# Designing a minibinder for the TRAF6 MATH domain

A phenylalanine flanked by two glycines marks this site on the MATH domain of TNF receptor-associated factor 6 (TRAF6) from Cercocebus atys.

Target sequence: NGIYIWKIGNFGMHLKCQEEEKPVVIHSPGFYTGKPGYKLCMRLHLQLPTAQRCANYISLFVHTMQGEYDSHLPWPFQGTIRLTILDQSEAPVRQNHEEIMDAKPDLLAFQRPTIPRNPKGFGYVTFMHLEALRQRTFIKDDTLLVRCEV

Starting 64-residue minibinder: NEEEKFFDKMEKLLEELAKENGLSEEEIEELKKSQKLYPDPDSDEKELEKFVQSYIKKYKKRRR

In silico complex, binder last:
Amino acid sequence: NGIYIWKIGNFGMHLKCQEEEKPVVIHSPGFYTGKPGYKLCMRLHLQLPTAQRCANYISLFVHTMQGEYDSHLPWPFQGTIRLTILDQSEAPVRQNHEEIMDAKPDLLAFQRPTIPRNPKGFGYVTFMHLEALRQRTFIKDDTLLVRCEV
Amino acid sequence: NEEEKFFDKMEKLLEELAKENGLSEEEIEELKKSQKLYPDPDSDEKELEKFVQSYIKKYKKRRR
Repeated sequence: NGIYIWKIGNFGMHLKCQEEEKPVVIHSPGFYTGKPGYKLCMRLHLQLPTAQRCANYISLFVHTMQGEYDSHLPWPFQGTIRLTILDQSEAPVRQNHEEIMDAKPDLLAFQRPTIPRNPKGFGYVTFMHLEALRQRTFIKDDTLLVRCEV
Repeated sequence: NEEEKFFDKMEKLLEELAKENGLSEEEIEELKKSQKLYPDPDSDEKELEKFVQSYIKKYKKRRR
């Protein structure tokens, strides 16, 4: 199974931008689910305080990307994608924030992309409320850890 | 904002398609409250309908 951990440093700066009602949209580097494997990336938003129903939420999406193994892989992408914001507390009290999604092969988001990054993503507009970040050690050394497991 | 317009569109579509699929008003409200997974907000209408239909189907399957 492919596991990628996205380290988002300077997270306090991003939170400050969100509090100041400045847009925060961040893309992860591309990563492979294996060798051979699919190339993916993640897109994270900090929804503005004025965004009504999605105010103060973290949005998290996955995008397929053109990868070097694509001609040898099944398309559309199928399978389960596990997305996690890691609780960096010391064991045993850790409690991650996690959602599991199944690919929807009929959607464009899961087709083999014809440009470097599939412009259609799939994920969660309300993945995790920013207030929940205060309750544990999700941010440590000014860094948020986002794990994608395929 | 763009995300709110998306939520309004998704909620309206969910209500319409759930009703067409025989869900009660109580089931529709439960479905709206439980919805967390979304396609990209800039998806076209066909993509949104596919997503909502699959979501309703999954909800009905879980209830049974």

All structures and outcomes here are computed predictions, untested by experiment. Each mutant makes its substitutions in the running best binder, initially the starting design.

1. E47D shortens an acid in helix 3 of the starting binder, which has no reliable placement on the target. Is it predicted to engage more strongly? No, about as strongly. The placement remains uncertain, and the starting design stays.

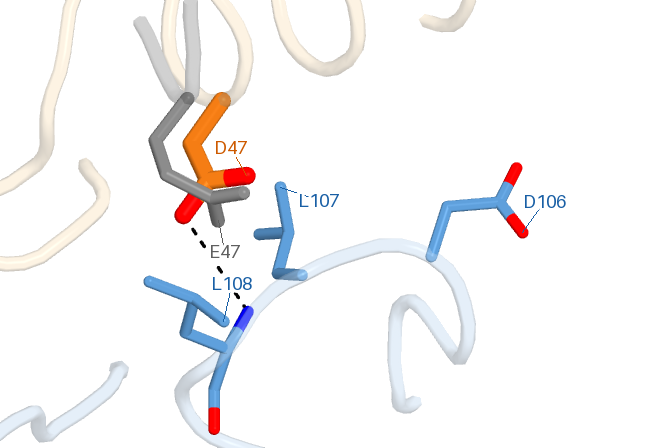
E47D near target Asp106, Leu107 and Leu108, with the old side chain gray, the new one orange and target residues blue. Throughout, dashed lines are the polar contacts of just the one model drawn; the description keeps to bonds found in a majority of the models.

2. N1Y+Y38L+P39V+K50N alters the binder's N-terminus, central loop and helix 3, none with dependable contacts. Would predicted binding be unaffected? No, it would drop. With still no trustworthy complex, the cause is unclear, and the mutant is set aside.

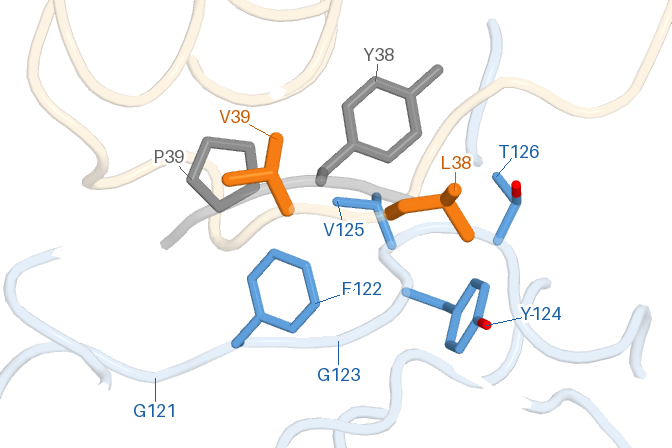
Y38L+P39V beside the target stretch from Gly121 to Thr126.

3. E2I+E3V+E11D replaces three helix 1 glutamates with no known partners. Is this mutant expected to bind better or worse than the running best? Neither; about the same. It finds no convincing placement either and is not kept.

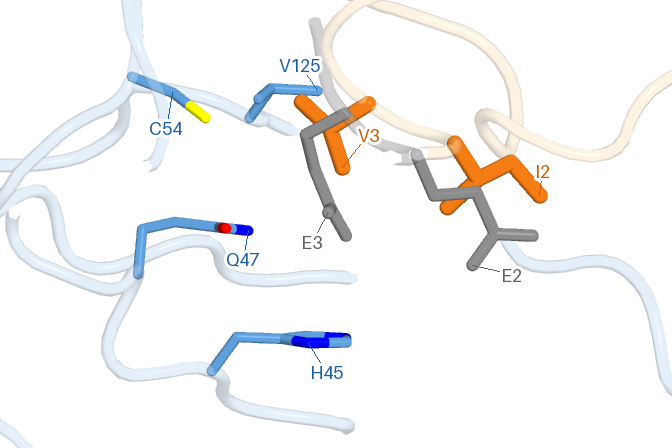
E2I+E3V with target His45, Gln47, Cys54 and Val125.

4. E3N+E11Q+Y38S removes two helix 1 charges and a loop aromatic from the still unplaced binder. Is that bad news for binding? No, predicted binding rises, and this becomes the running best. A defined complex appears: binder Asn3 hydrogen-bonds to target Gln47, binder Gln11 grazes target Arg53, and binder Ser38 forms a backbone-to-backbone hydrogen bond with target Gly123. Losing the bulky tyrosine may let the backbones meet, though no substitution is tested alone.

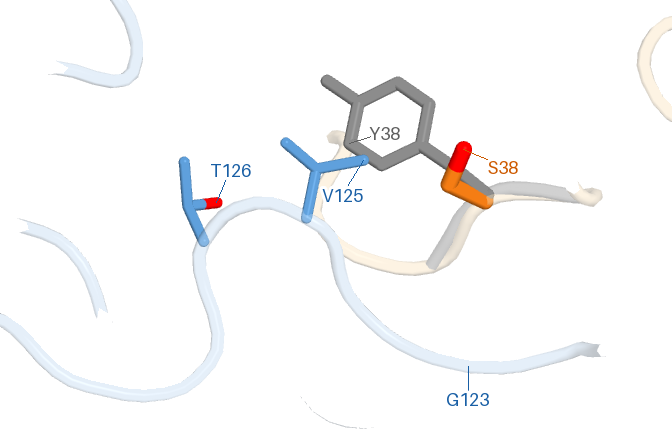
Y38S with target Gly123, Val125 and Thr126.

5. L37A trims a loop leucine that rests against target Met101, Phe122, Gly123 and Tyr124. Is the change predicted to favor binding? Yes, by a large margin, and it is carried forward. Alanine keeps these contacts except Gly123, while helix 1 gains contacts with target Arg53, Cys54 and Val125. A methyl group probably suits this surface better, letting the whole binder settle.

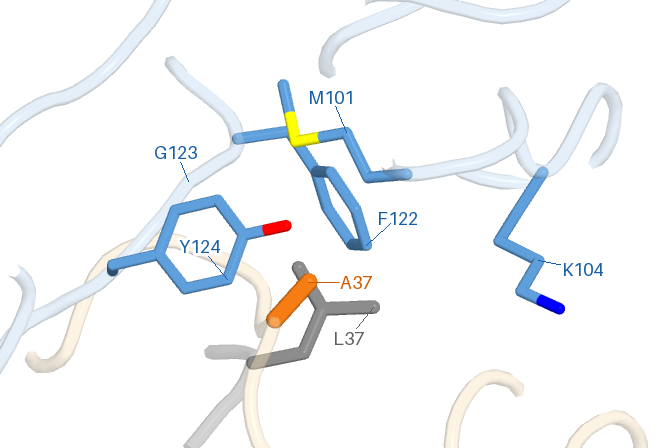
L37A with target Met101, Lys104, Phe122, Gly123 and Tyr124.

6. E2I+S38V+E47D+K58E changes, in order, an unengaged glutamate, the serine bonded to target Gly123, the glutamate against target Leu107 and Leu108, and a lysine paired with target Asp102 but close to target Lys104. Will modelled binding strengthen? No, it stays about level, and the running best stands. Binder Val38 and Asp47 preserve the old contacts, and binder Glu58 pairs with target Lys104, perhaps merely trading one salt bridge for another.

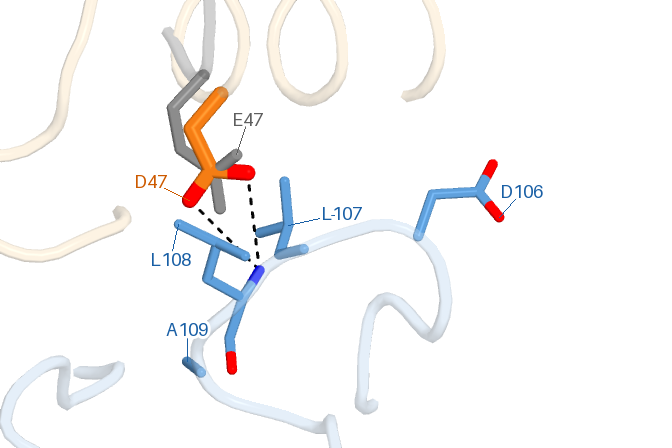
E47D with target Asp106, Leu107, Leu108 and Ala109.

7. E4W+F7D+D40W+F51V replaces two helix 1 residues lying against target Arg53, a loop aspartate bonded to target Arg43 and Gly121, and a helix 3 phenylalanine touching target Lys104, Leu107 and Phe122. Is it true that predicted binding would be unchanged? No, it would fall steeply, and the mutant is discarded. The binder shifts: its Trp40 lacks the salt bridge to target Arg43, and its Val51 misses target Phe122. Binder Asp7 pairs with target Arg53 in place of binder Glu4. Lost charge pairing and aromatic packing plausibly share the blame.

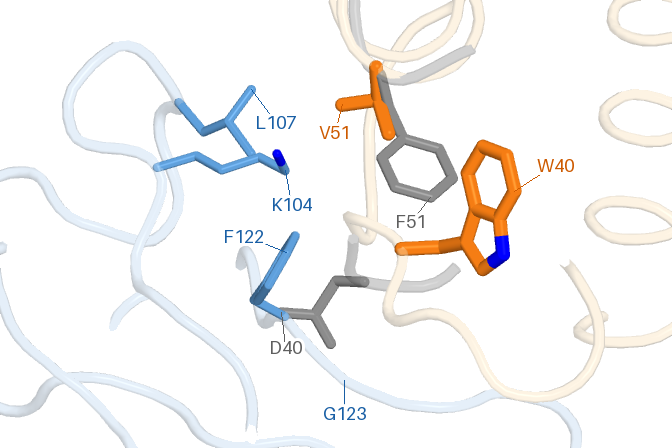
D40W+F51V, with the old binder laid onto the new pose, beside target Lys104, Leu107, Phe122 and Gly123.

8. E27D+S38V+K57R+K58E alters unengaged residues at binder positions 27 (helix 2) and 57 (helix 3), plus the partners of target Gly123 and Asp102. Should it bind better or worse than the running best? Slightly better, by prediction, and all four substitutions are kept. Binder Val38 retains the backbone bond, Glu58 pairs with target Lys104, and binder Arg57 brushes target Asp106. Mutant 6 shares S38V+K58E without a gain, so that pair cannot simply take the credit.

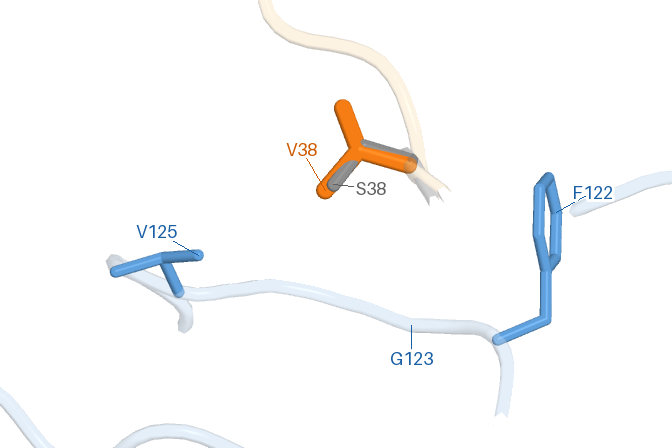
S38V with target Phe122, Gly123 and Val125.

9. E2I+V38L+E47D+R64Q changes two unengaged residues near the binder's ends and those bonded to target Gly123 and Leu108. Does this spell trouble? Yes, predicted binding suffers, and the mutant is dropped. Both hydrogen bonds survive, but binder Ala37 loses its packing against target Gly123. The larger leucine may fit less well, although the contacts do not settle the cause.

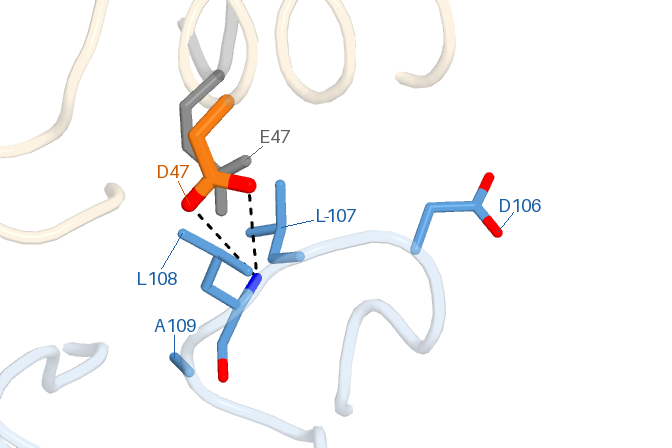
E47D beside the target stretch from Asp106 to Ala109.

10. E47D alone shortens the glutamate that lies against target Leu107 and Leu108 and hydrogen-bonds to the latter's backbone. Is this favorable for modelled binding? It is neutral, and the glutamate stays. Aspartate makes the same contacts, suggesting that either acid can reach the backbone amide.

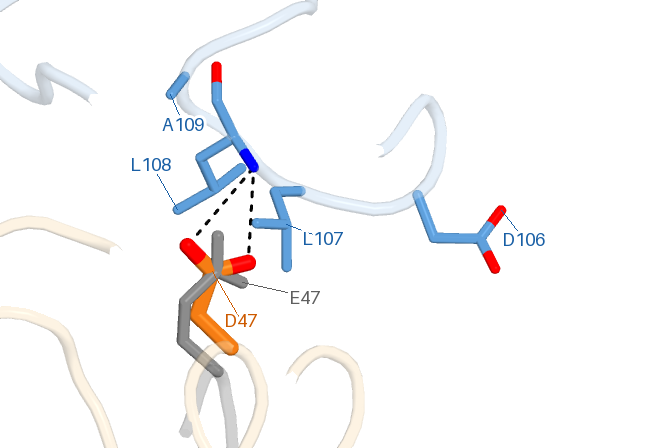
E47D with target Asp106, Leu107, Leu108 and Ala109.

11. V38Q puts a polar side chain on the loop residue paired with target Gly123. Is the binder expected to hold more tightly? No, about as tightly, so valine stays. Glutamine keeps the backbone bond and touches target Val125, which binder Phe7 releases, so gains and losses may cancel.

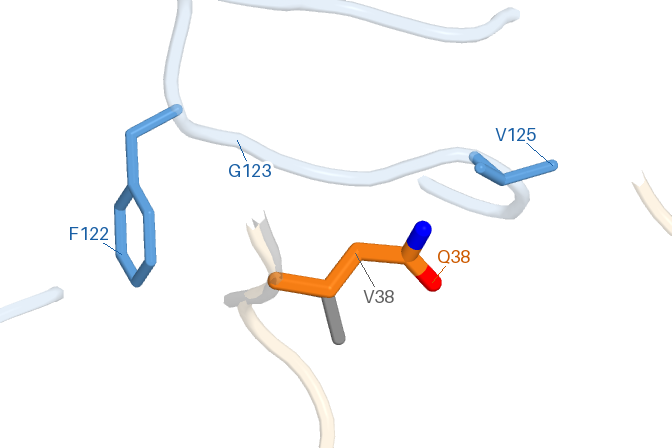
V38Q with target Phe122, Gly123 and Val125.

12. E47F places an aromatic ring where glutamate meets target Leu107 and Leu108. Would computed binding be left as it is? No, it would drop, and the substitution is rejected. Phenylalanine touches Leu108 but loses Leu107 and the hydrogen bond. Despite the leucines, this spot apparently prefers a hydrogen-bond acceptor.

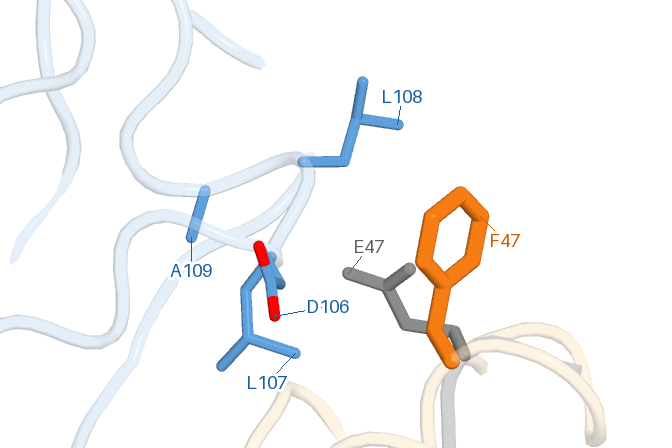
E47F with target Asp106, Leu107, Leu108 and Ala109.

13. K36W+V38I+K50F replaces a loop lysine skimming target Gly123 and Tyr124, the valine bonded to Gly123, and a helix 3 lysine skimming target Asp106 and Leu107. Is predicted binding better or worse? Far worse, so the running best stands. Binder Trp36 gains no firm contact, Ile38 keeps the backbone bond, and Phe50 lies against target Asp106. Swapping a positive charge for a nonpolar ring beside that acid may be costly, but the contacts do not clearly explain so large a fall.

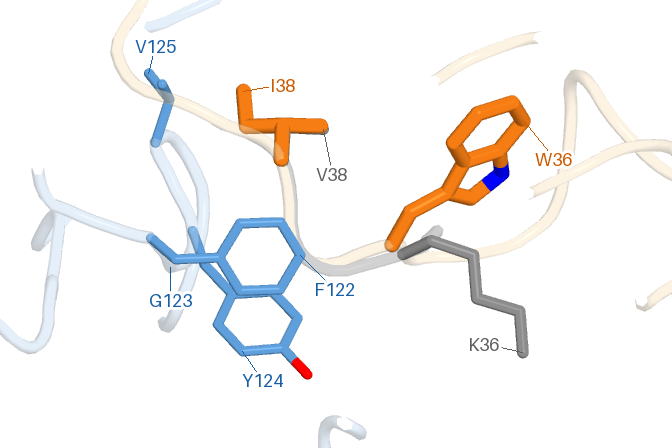
K36W+V38I with target Phe122, Gly123, Tyr124 and Val125.

14. Q11D+Q35I+V38Y+E47D changes a now unengaged helix 1 glutamine, a loop glutamine grazing target Thr126, and the partners of target Gly123 and Leu108. Is this bad news? Yes, modelled binding weakens, and nothing is kept. Binder Asp11 and Ile35 find no steady partners, while Tyr38 and Asp47 retain their hydrogen bonds. Bulk at position 38 is again a suspect, though an unproven one.

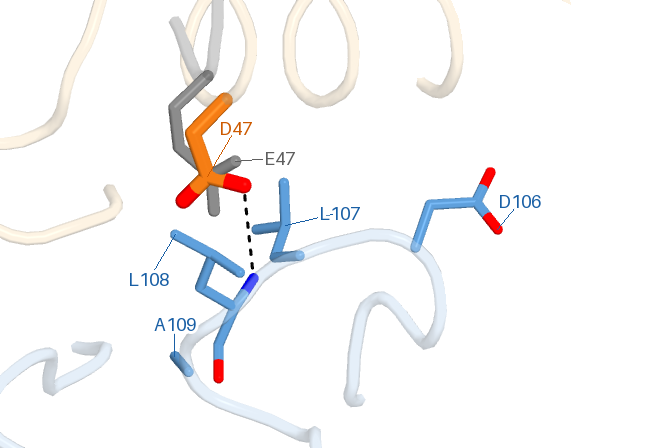
E47D alongside target Asp106, Leu107, Leu108 and Ala109.

15. N1G removes the side chain of the binder's first residue, which lightly touches target Gln52. Do the predictions favor it? They are neutral, and asparagine stays. Glycine makes the same glancing contact, so this side chain probably contributes little.

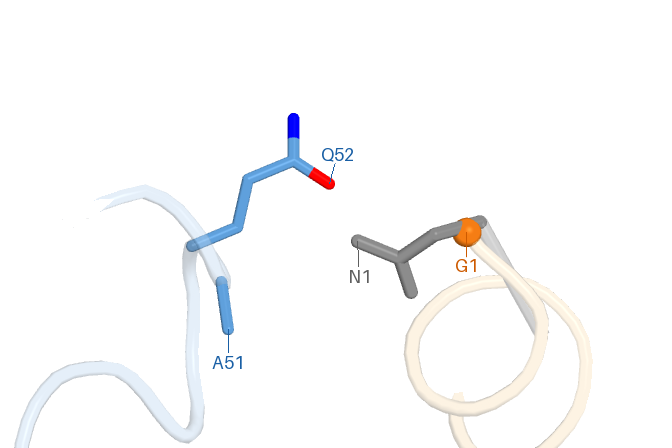
N1G with target Ala51 and Gln52.

16. N1D+Q11D+E47D puts aspartate in place of the asparagine near target Gln52, the unengaged helix 1 glutamine and the glutamate bonded to target Leu108. Will predicted engagement be stronger? No, about the same, and the running best is unchanged. Binder Asp11 gains a salt bridge to target Arg53 while binder Glu58 loses its bridge to target Lys104, possibly an even exchange.

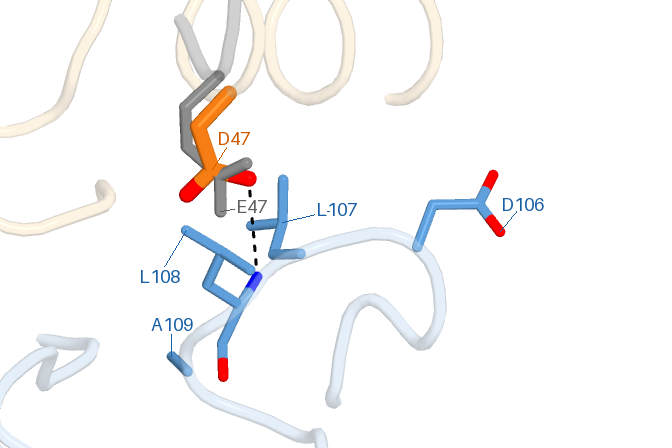
E47D near target Asp106, Leu107, Leu108 and Ala109.

The best design overall is mutant 8, which carries E3N+E11Q+E27D+L37A+Y38V+K57R+K58E relative to the start. It has a confidently modelled interface and is predicted to bind far better than the starting design.

Final sequence: NENEKFFDKMQKLLEELAKENGLSEEDIEELKKSQKAVPDPDSDEKELEKFVQSYIREYKKRRR

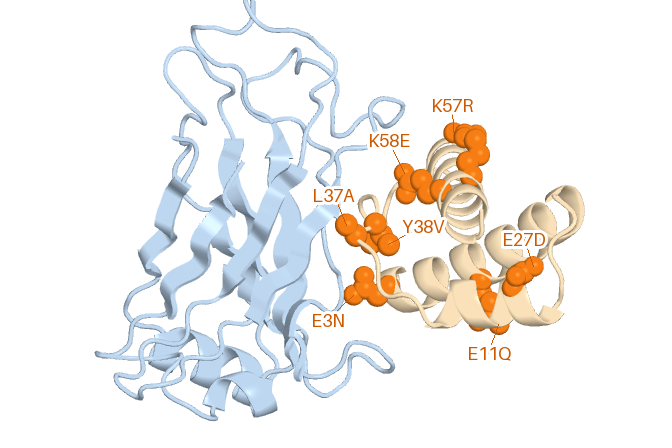
The final complex, with the target pale blue, the binder pale orange and side chains that differ from the start as orange spheres.

The predictions favor a binder loop whose backbone pairs with target Gly121 and Gly123. The clearest preference is for small alanine over leucine at binder position 37, against target Met101, Phe122 and Tyr124. Position 38 accepts serine, valine or glutamine; mutants introducing leucine, isoleucine or tyrosine there fare worse, though always with other substitutions present. Further along, binder Pro39 and Pro41 rest on target Phe122 and Phe61, and binder Asp40 and Asp42 pair with target Arg43 and Lys120.

The favored helices supply mainly acids and aromatic rings, most not tested individually. Binder Glu4, Phe7 and Asp8 gather around target Arg53, and binder Asn3 bonds to target Gln47. Binder Phe51 covers target Leu107 and Phe122, binder Glu58 meets target Lys104, and either acid at position 47 bonds to the backbone of target Leu108. The predictions argue against phenylalanine at 47, added hydrophobic bulk at 36 to 38, and stripping the acids and rings from 4, 7, 40 and 51 together.